The target is a DUF6471 domain-containing protein from Betaproteobacteria: MVAVRRDWNIEARRLLKREMASAGVGYEELSAALLLQGLNLSPKVLANKVNRGTFTLAFFMQCMAILKVGQVRLA

The starting binder is a nanobody of 123 residues: QVQLQESGGGLVQAGGSLRLTCALSERNGSIIEAGWFRQPPGKEREFVASLDYVDGSTHYTDSVKGRFTISRDNAENTLYLQMNSLKTEDTAVYYCAALVKKKSKKGKFYLYWGQGTQVTVSS

Computed backbone of the complex, before any changes:
């Protein structure tokens, strides 16, 4: 019997991926935009960072700015 | 088609100044951000400065803050990098880069690079 508990890392991953998909922005495009903001993450390293779901709120906000997302629904 | 052409590089003594120019030719889209990178001898290309074309904000790597200034003209055809108080460590090939959003592809933006201009700072 498995006790079910929300994994907030999975929820963070899902949220960021959802906004990327809505914007039509993949890891190559996001990597390029982050590079112009001084953050050198290859598409592969970036994908790993997003998939772990342990990125900071500051990083998430930077991604939302790149995606031109001013509002994010949590529910 | 986006074309980027750098100019203004050269040989300068430490403490001197140079102004780099990047001519940006853009057709079927809009530039959303542009910037400068450099590749020092024997090292990987590294970020120097960027300018957001939408809100005008700038970002600089720590080693150039207070010495370099990124700007553009009002027609948005040209990106500049004013480099003051140059040091031998600033010796590199300098590249401009532009992030362009194409009209016909929702959510897609592409990074384009110039061919580079050599900056050599002698002591």

Residues are numbered sequentially along each chain, not by an antibody scheme. The site centers on the target's helical residues Glu29, Ala32, Ala33, Leu35, Leu36 and Gln37, and takes in Ile66, also helical, and the loop residues Val25, Gly38 and Lys68. The nanobody meets it with its three variable loops (CDR1 to CDR3) and with aromatic framework residues. All structures and changes in binding described here are computed, and none is measured experimentally.

## Mutant 1

Leu99→Ser, in the binder's CDR3, is predicted to weaken binding. Leucine lies against the target's Ala32, Ala33 and Leu36, whereas serine only grazes Leu36. A small polar side chain probably leaves this nonpolar patch poorly covered.

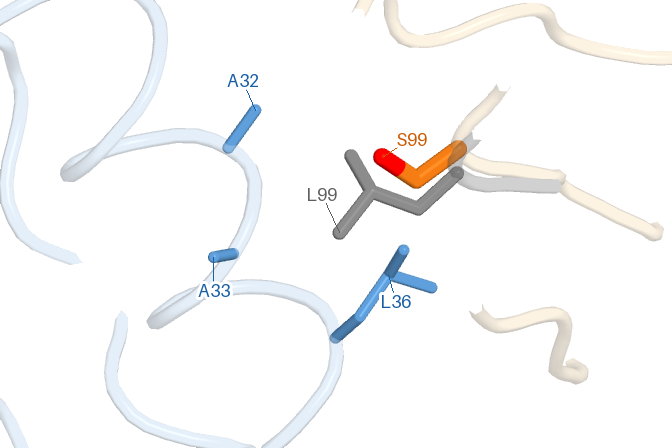
Leu99→Ser beside Ala32, Ala33 and Leu36, with the old side chain gray, the new one orange and target residues blue. Each close-up shows one of several predicted models, with close polar atoms joined by dashes; the text follows the consensus of the predictions, so the two can differ.

## Mutant 2

Leu111→Pro also weakens predicted binding. The CDR3 leucine rests on the target's Ala32 and Leu36, and the mutant cannot be placed reliably. Proline has less reach and no backbone NH, so it may both remove contact and distort the loop.

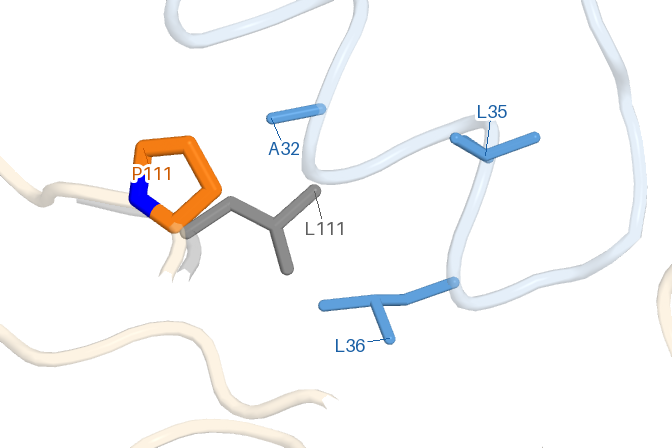
Leu111→Pro with target Ala32, Leu35 and Leu36.

## Mutant 3

Reversing a CDR3 charge with Lys108→Asp is predicted to weaken binding. Lysine forms a salt bridge with the target's Glu29, while aspartate merely brushes its Gly24. Losing the charge pair is the likely cause, although binder His59 and Leu99 also lose contacts.

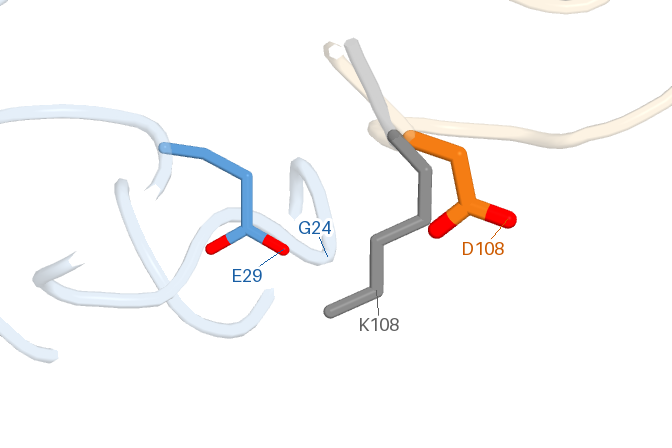
Lys108→Asp with target Gly24 and Glu29.

## Mutant 4

With Ser50→Met in CDR2, binding is expected to weaken. Serine hydrogen-bonds to the backbone of target Leu36. Methionine touches target Leu36 and Gln37 but lacks that bond, and binder His59 loses its own bond to the Gln37 backbone. The added bulk apparently does not compensate.

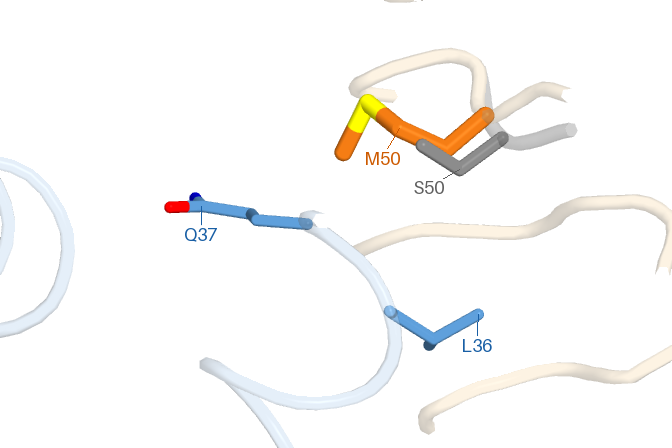
Ser50→Met with target Leu36 and Gln37.

## Mutant 5

Lys106→Val leaves predicted binding about the same. Either side chain only skims the target's Gly24, suggesting that this CDR3 position contributes little. The starting design remains the best so far.

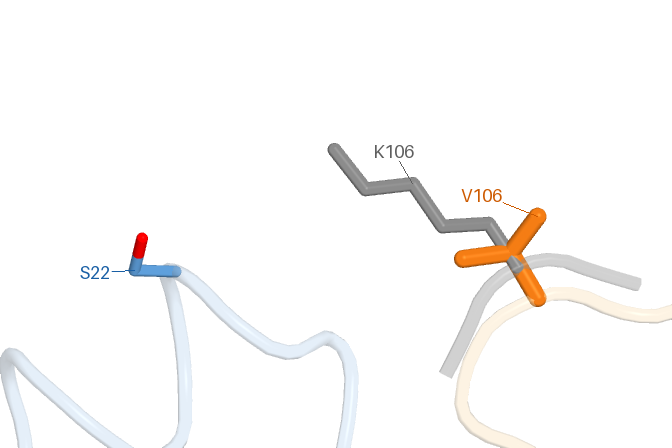
Lys106→Val with target Ser22.

## Mutant 6

Together, Glu33→Leu, Lys106→Gly and Gly107→Val are predicted to strengthen binding. In CDR1, glutamate touches the target's Leu36, and leucine covers its Ala33 as well, plausibly a better match for a nonpolar surface. In CDR3, Gly106 makes no lasting contact and Val107 stays peripheral.

Elsewhere, binder Asp55 gains a salt bridge to target Lys68, while binder Phe109 leaves target Val25. No single change can take the credit. All three are carried forward in the best design so far.

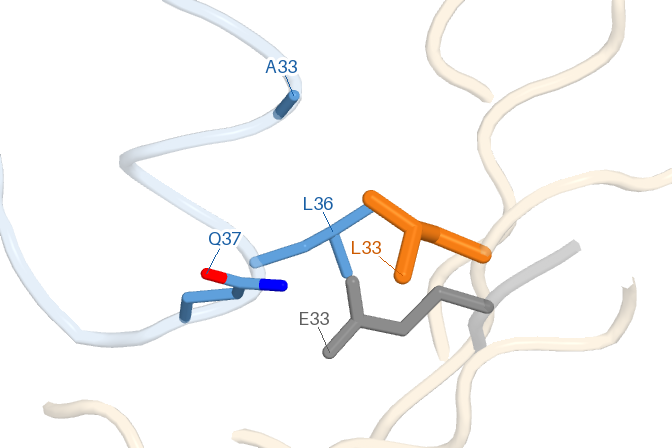
Glu33→Leu with target Ala33, Leu36 and Gln37.

## Mutant 7

Asp52→Met is predicted to weaken binding greatly. In the best design so far, this CDR2 aspartate also forms a salt bridge with the target's Lys68. Uncharged methionine cannot do so, which may explain why no dependable complex emerges.

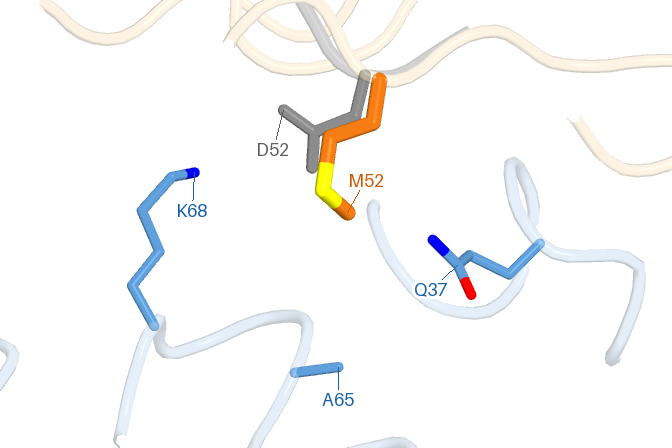
Asp52→Met with target Gln37, Ala65 and Lys68.

## Mutant 8

Ser50→Thr makes little difference to predicted binding and is not kept. Threonine preserves the hydrogen bond to the target's Leu36 backbone and rests against Leu36 and Gln37. Set beside methionine here, it suggests that the hydroxyl matters more than added contact.

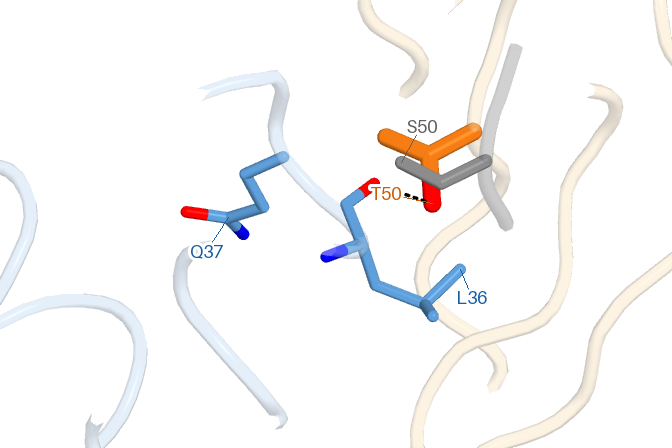
Ser50→Thr with target Leu36 and Gln37.

## Mutant 9

Asp52→Gln sharply weakens predicted binding. The charge that pairs with target Lys68 is gone, and the binder's placement becomes uncertain. Glutamine can form hydrogen bonds, so polarity alone seems insufficient here.

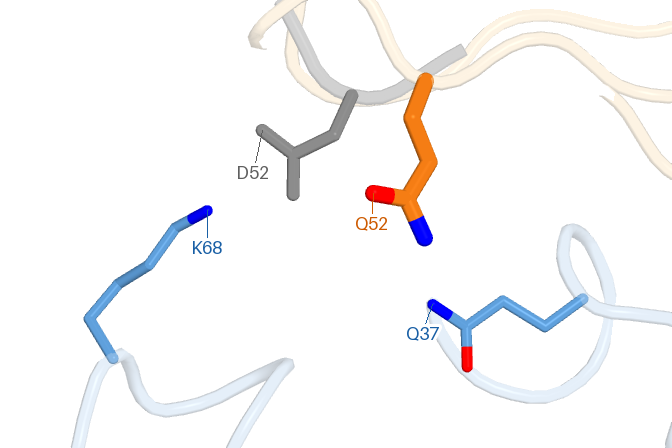
Asp52→Gln with target Gln37 and Lys68.

## Mutant 10

Combining Asp55→Tyr, Leu99→Met and Phe109→Asn is predicted to weaken binding severely. The original residues contact the target at Lys68, at Ala33 and Leu36, and at Glu29, respectively. The mutant has no trustworthy modelled arrangement, and the loss cannot be divided among the changes.

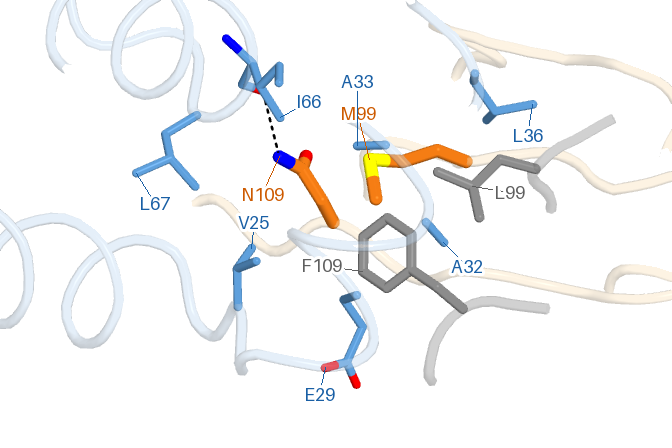
Leu99→Met and Phe109→Asn with target residues including Glu29, Ala33 and Leu36.

## Mutant 11

After His59→Gly, predicted binding is essentially unchanged. The CDR2 histidine lies against target Gln37 and hydrogen-bonds to its backbone, whereas glycine makes no persistent contact. Histidine stays, but a hydrogen bond seen in a model can evidently be dispensable.

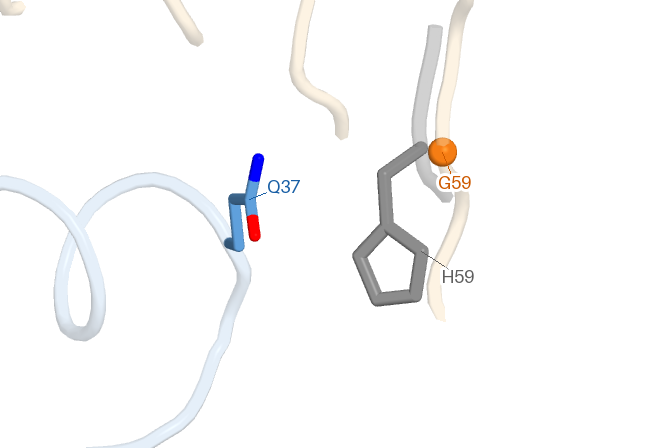
His59→Gly with target Gln37.

## Mutant 12

Asp52→Glu is predicted to weaken binding. Glutamate keeps the salt bridge to target Lys68 and adds a hydrogen bond to target Gln37. However, binder Val54 and Asp55 both lose hold of Lys68, and binder His59 loses its hydrogen bond. The longer side chain may disturb its neighbors despite having the same charge.

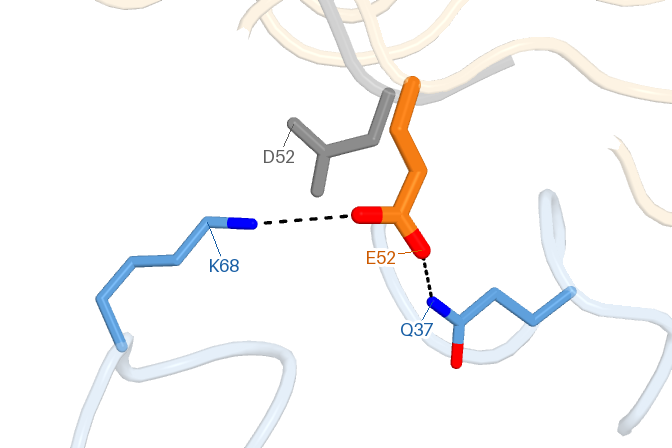
Asp52→Glu with target Gln37 and Lys68.

## Mutant 13

Leu33→Gly, Leu99→Pro and Phe109→Trp together give far weaker predicted binding. Both leucines cover the target's Ala33 and Leu36, and phenylalanine meets its Glu29. The mutant cannot be positioned with confidence. Stripping the nonpolar cover is a plausible cause, but no change is tested alone here.

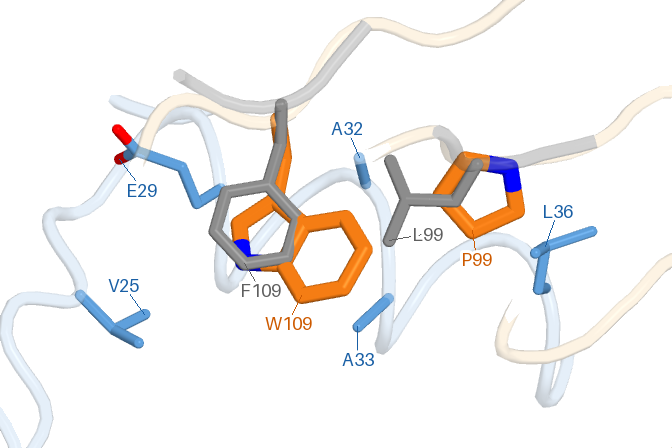
Leu99→Pro and Phe109→Trp with target Val25, Glu29, Ala32, Ala33 and Leu36.

## Mutant 14

Val107→Ala has no clear effect on predicted binding and is set aside. Valine lightly touches the target's Gly24 and Glu29, and alanine just reaches its Ala23, as suits a position at the rim of the interface.

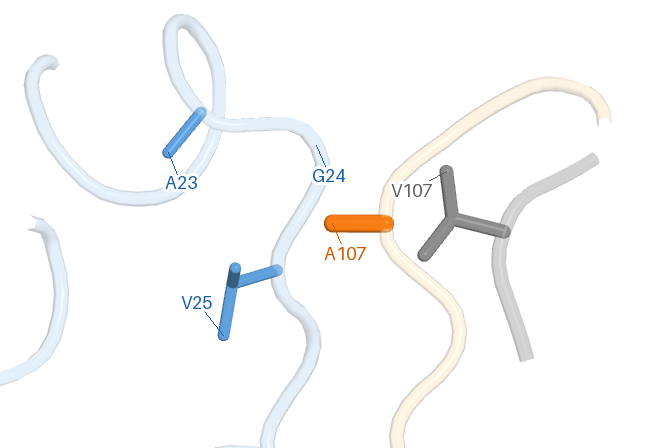
Val107→Ala with target Ala23, Gly24 and Val25.

## Mutant 15

Leu33→Met is predicted to strengthen binding. Both residues sit against the target's Ala33 and Leu36, and binder His59 loses its hydrogen bond, so the contacts do not explain the gain. Flexible methionine may simply fit more comfortably. This becomes the best design so far.

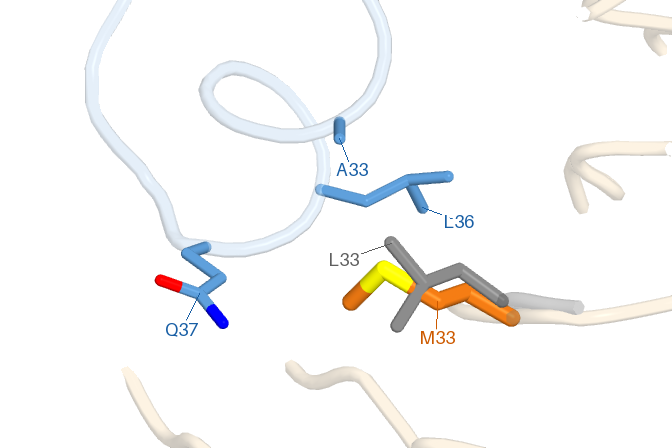
Leu33→Met with target Ala33, Leu36 and Gln37.

## Mutant 16

With Gly35→Ala, Asp52→Glu and Val107→Leu, binding is expected to weaken. Alanine in CDR1 makes fuller contact with target Leu36, and leucine reaches target Ala23, Val25 and Leu67. But binder positions 52, 54 and 55 all lose target Lys68, and binder Met33 loses target Ala33. These losses, partly echoing Asp52→Glu alone, seem to outweigh the new contacts.

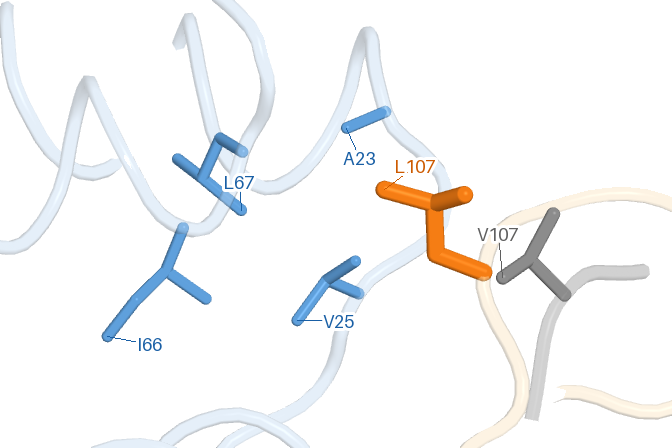
Val107→Leu with target Ala23, Val25, Ile66 and Leu67, the old binder overlaid on the new pose.

## Mutant 17

Met33→Leu, Phe109→Gly and Leu111→Lys are predicted to weaken binding greatly. No reliable complex results. Besides reversing the gain at position 33, the changes remove a ring from target Glu29 and put a charge where leucine meets target Leu36. Each could contribute.

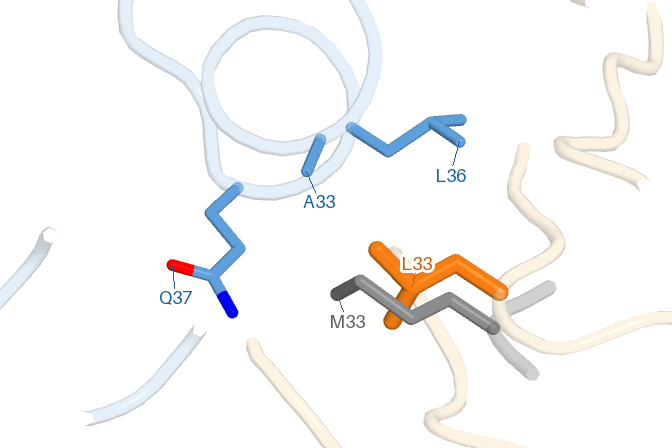
Met33→Leu with target Ala33, Leu36 and Gln37.

## Mutant 18

On its own, Phe109→Trp is predicted to strengthen binding. Phenylalanine rests on the target's Glu29, while tryptophan also reaches its Val25, Ala33 and Ile66, and binder Leu111 regains target Ala32. The larger ring probably fills this surface better, and it is carried forward. The same change appears in mutant 13, showing how a combination can hide a useful member.

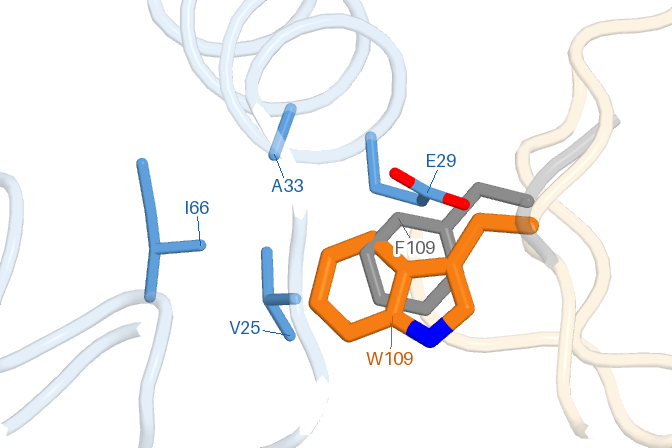
Phe109→Trp with target Val25, Glu29, Ala33 and Ile66.

## Mutant 19

Asp52→His weakens predicted binding. Histidine still touches the target's Lys68 but forms no salt bridge, suggesting that contact cannot substitute for aspartate's well-placed charge.

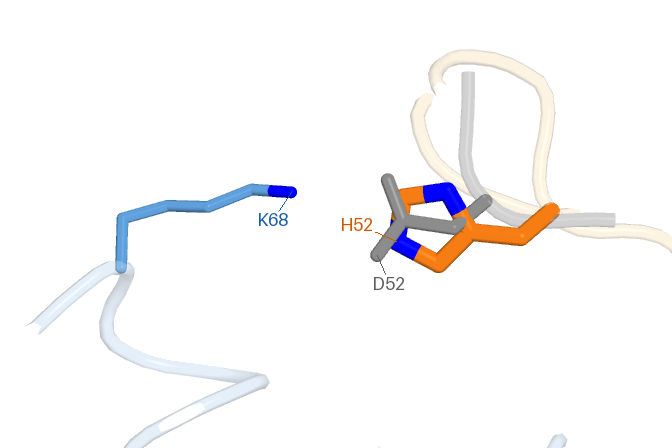
Asp52→His with target Lys68.

## The final design

Mutant 18 is the best overall and is predicted to bind far more strongly than the start. It carries Glu33→Met, Lys106→Gly, Gly107→Val and Phe109→Trp.

Its sequence is: QVQLQESGGGLVQAGGSLRLTCALSERNGSIIMAGWFRQPPGKEREFVASLDYVDGSTHYTDSVKGRFTISRDNAENTLYLQMNSLKTEDTAVYYCAALVKKKSKGVKWYLYWGQGTQVTVSS

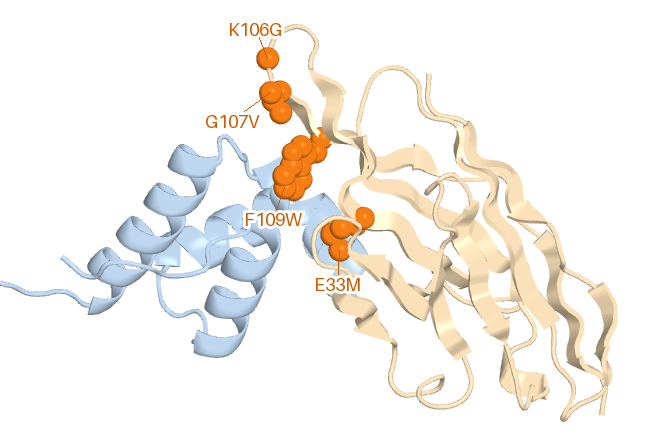
The final complex, with the target pale blue, the binder pale orange and side chains that differ from the start as orange spheres.

## What this target wants

The predictions favor nonpolar cover over the target's Ala32, Ala33 and Leu36. Binder Met33, Leu99 and Leu111 supply it, alongside the untested framework residues Phe37 and Phe47. A large aromatic at binder position 109 extends this cover to target Val25 and Ile66.

Around that core, they favor precisely placed polar groups on the binder: a small hydroxyl side chain at 50 for the target's Leu36 backbone, lysine at 108 for its Glu29, and aspartate at 52, accompanied by Val54 and Asp55, for its Lys68. Binder positions 59, 106 and 107 appear more tolerant.

The changes to avoid, on these predictions, are replacing Asp52 (even with glutamate), reversing the charge at 108, trading the hydroxyl at 50 for bulk, and putting proline or polar residues in place of the core leucines.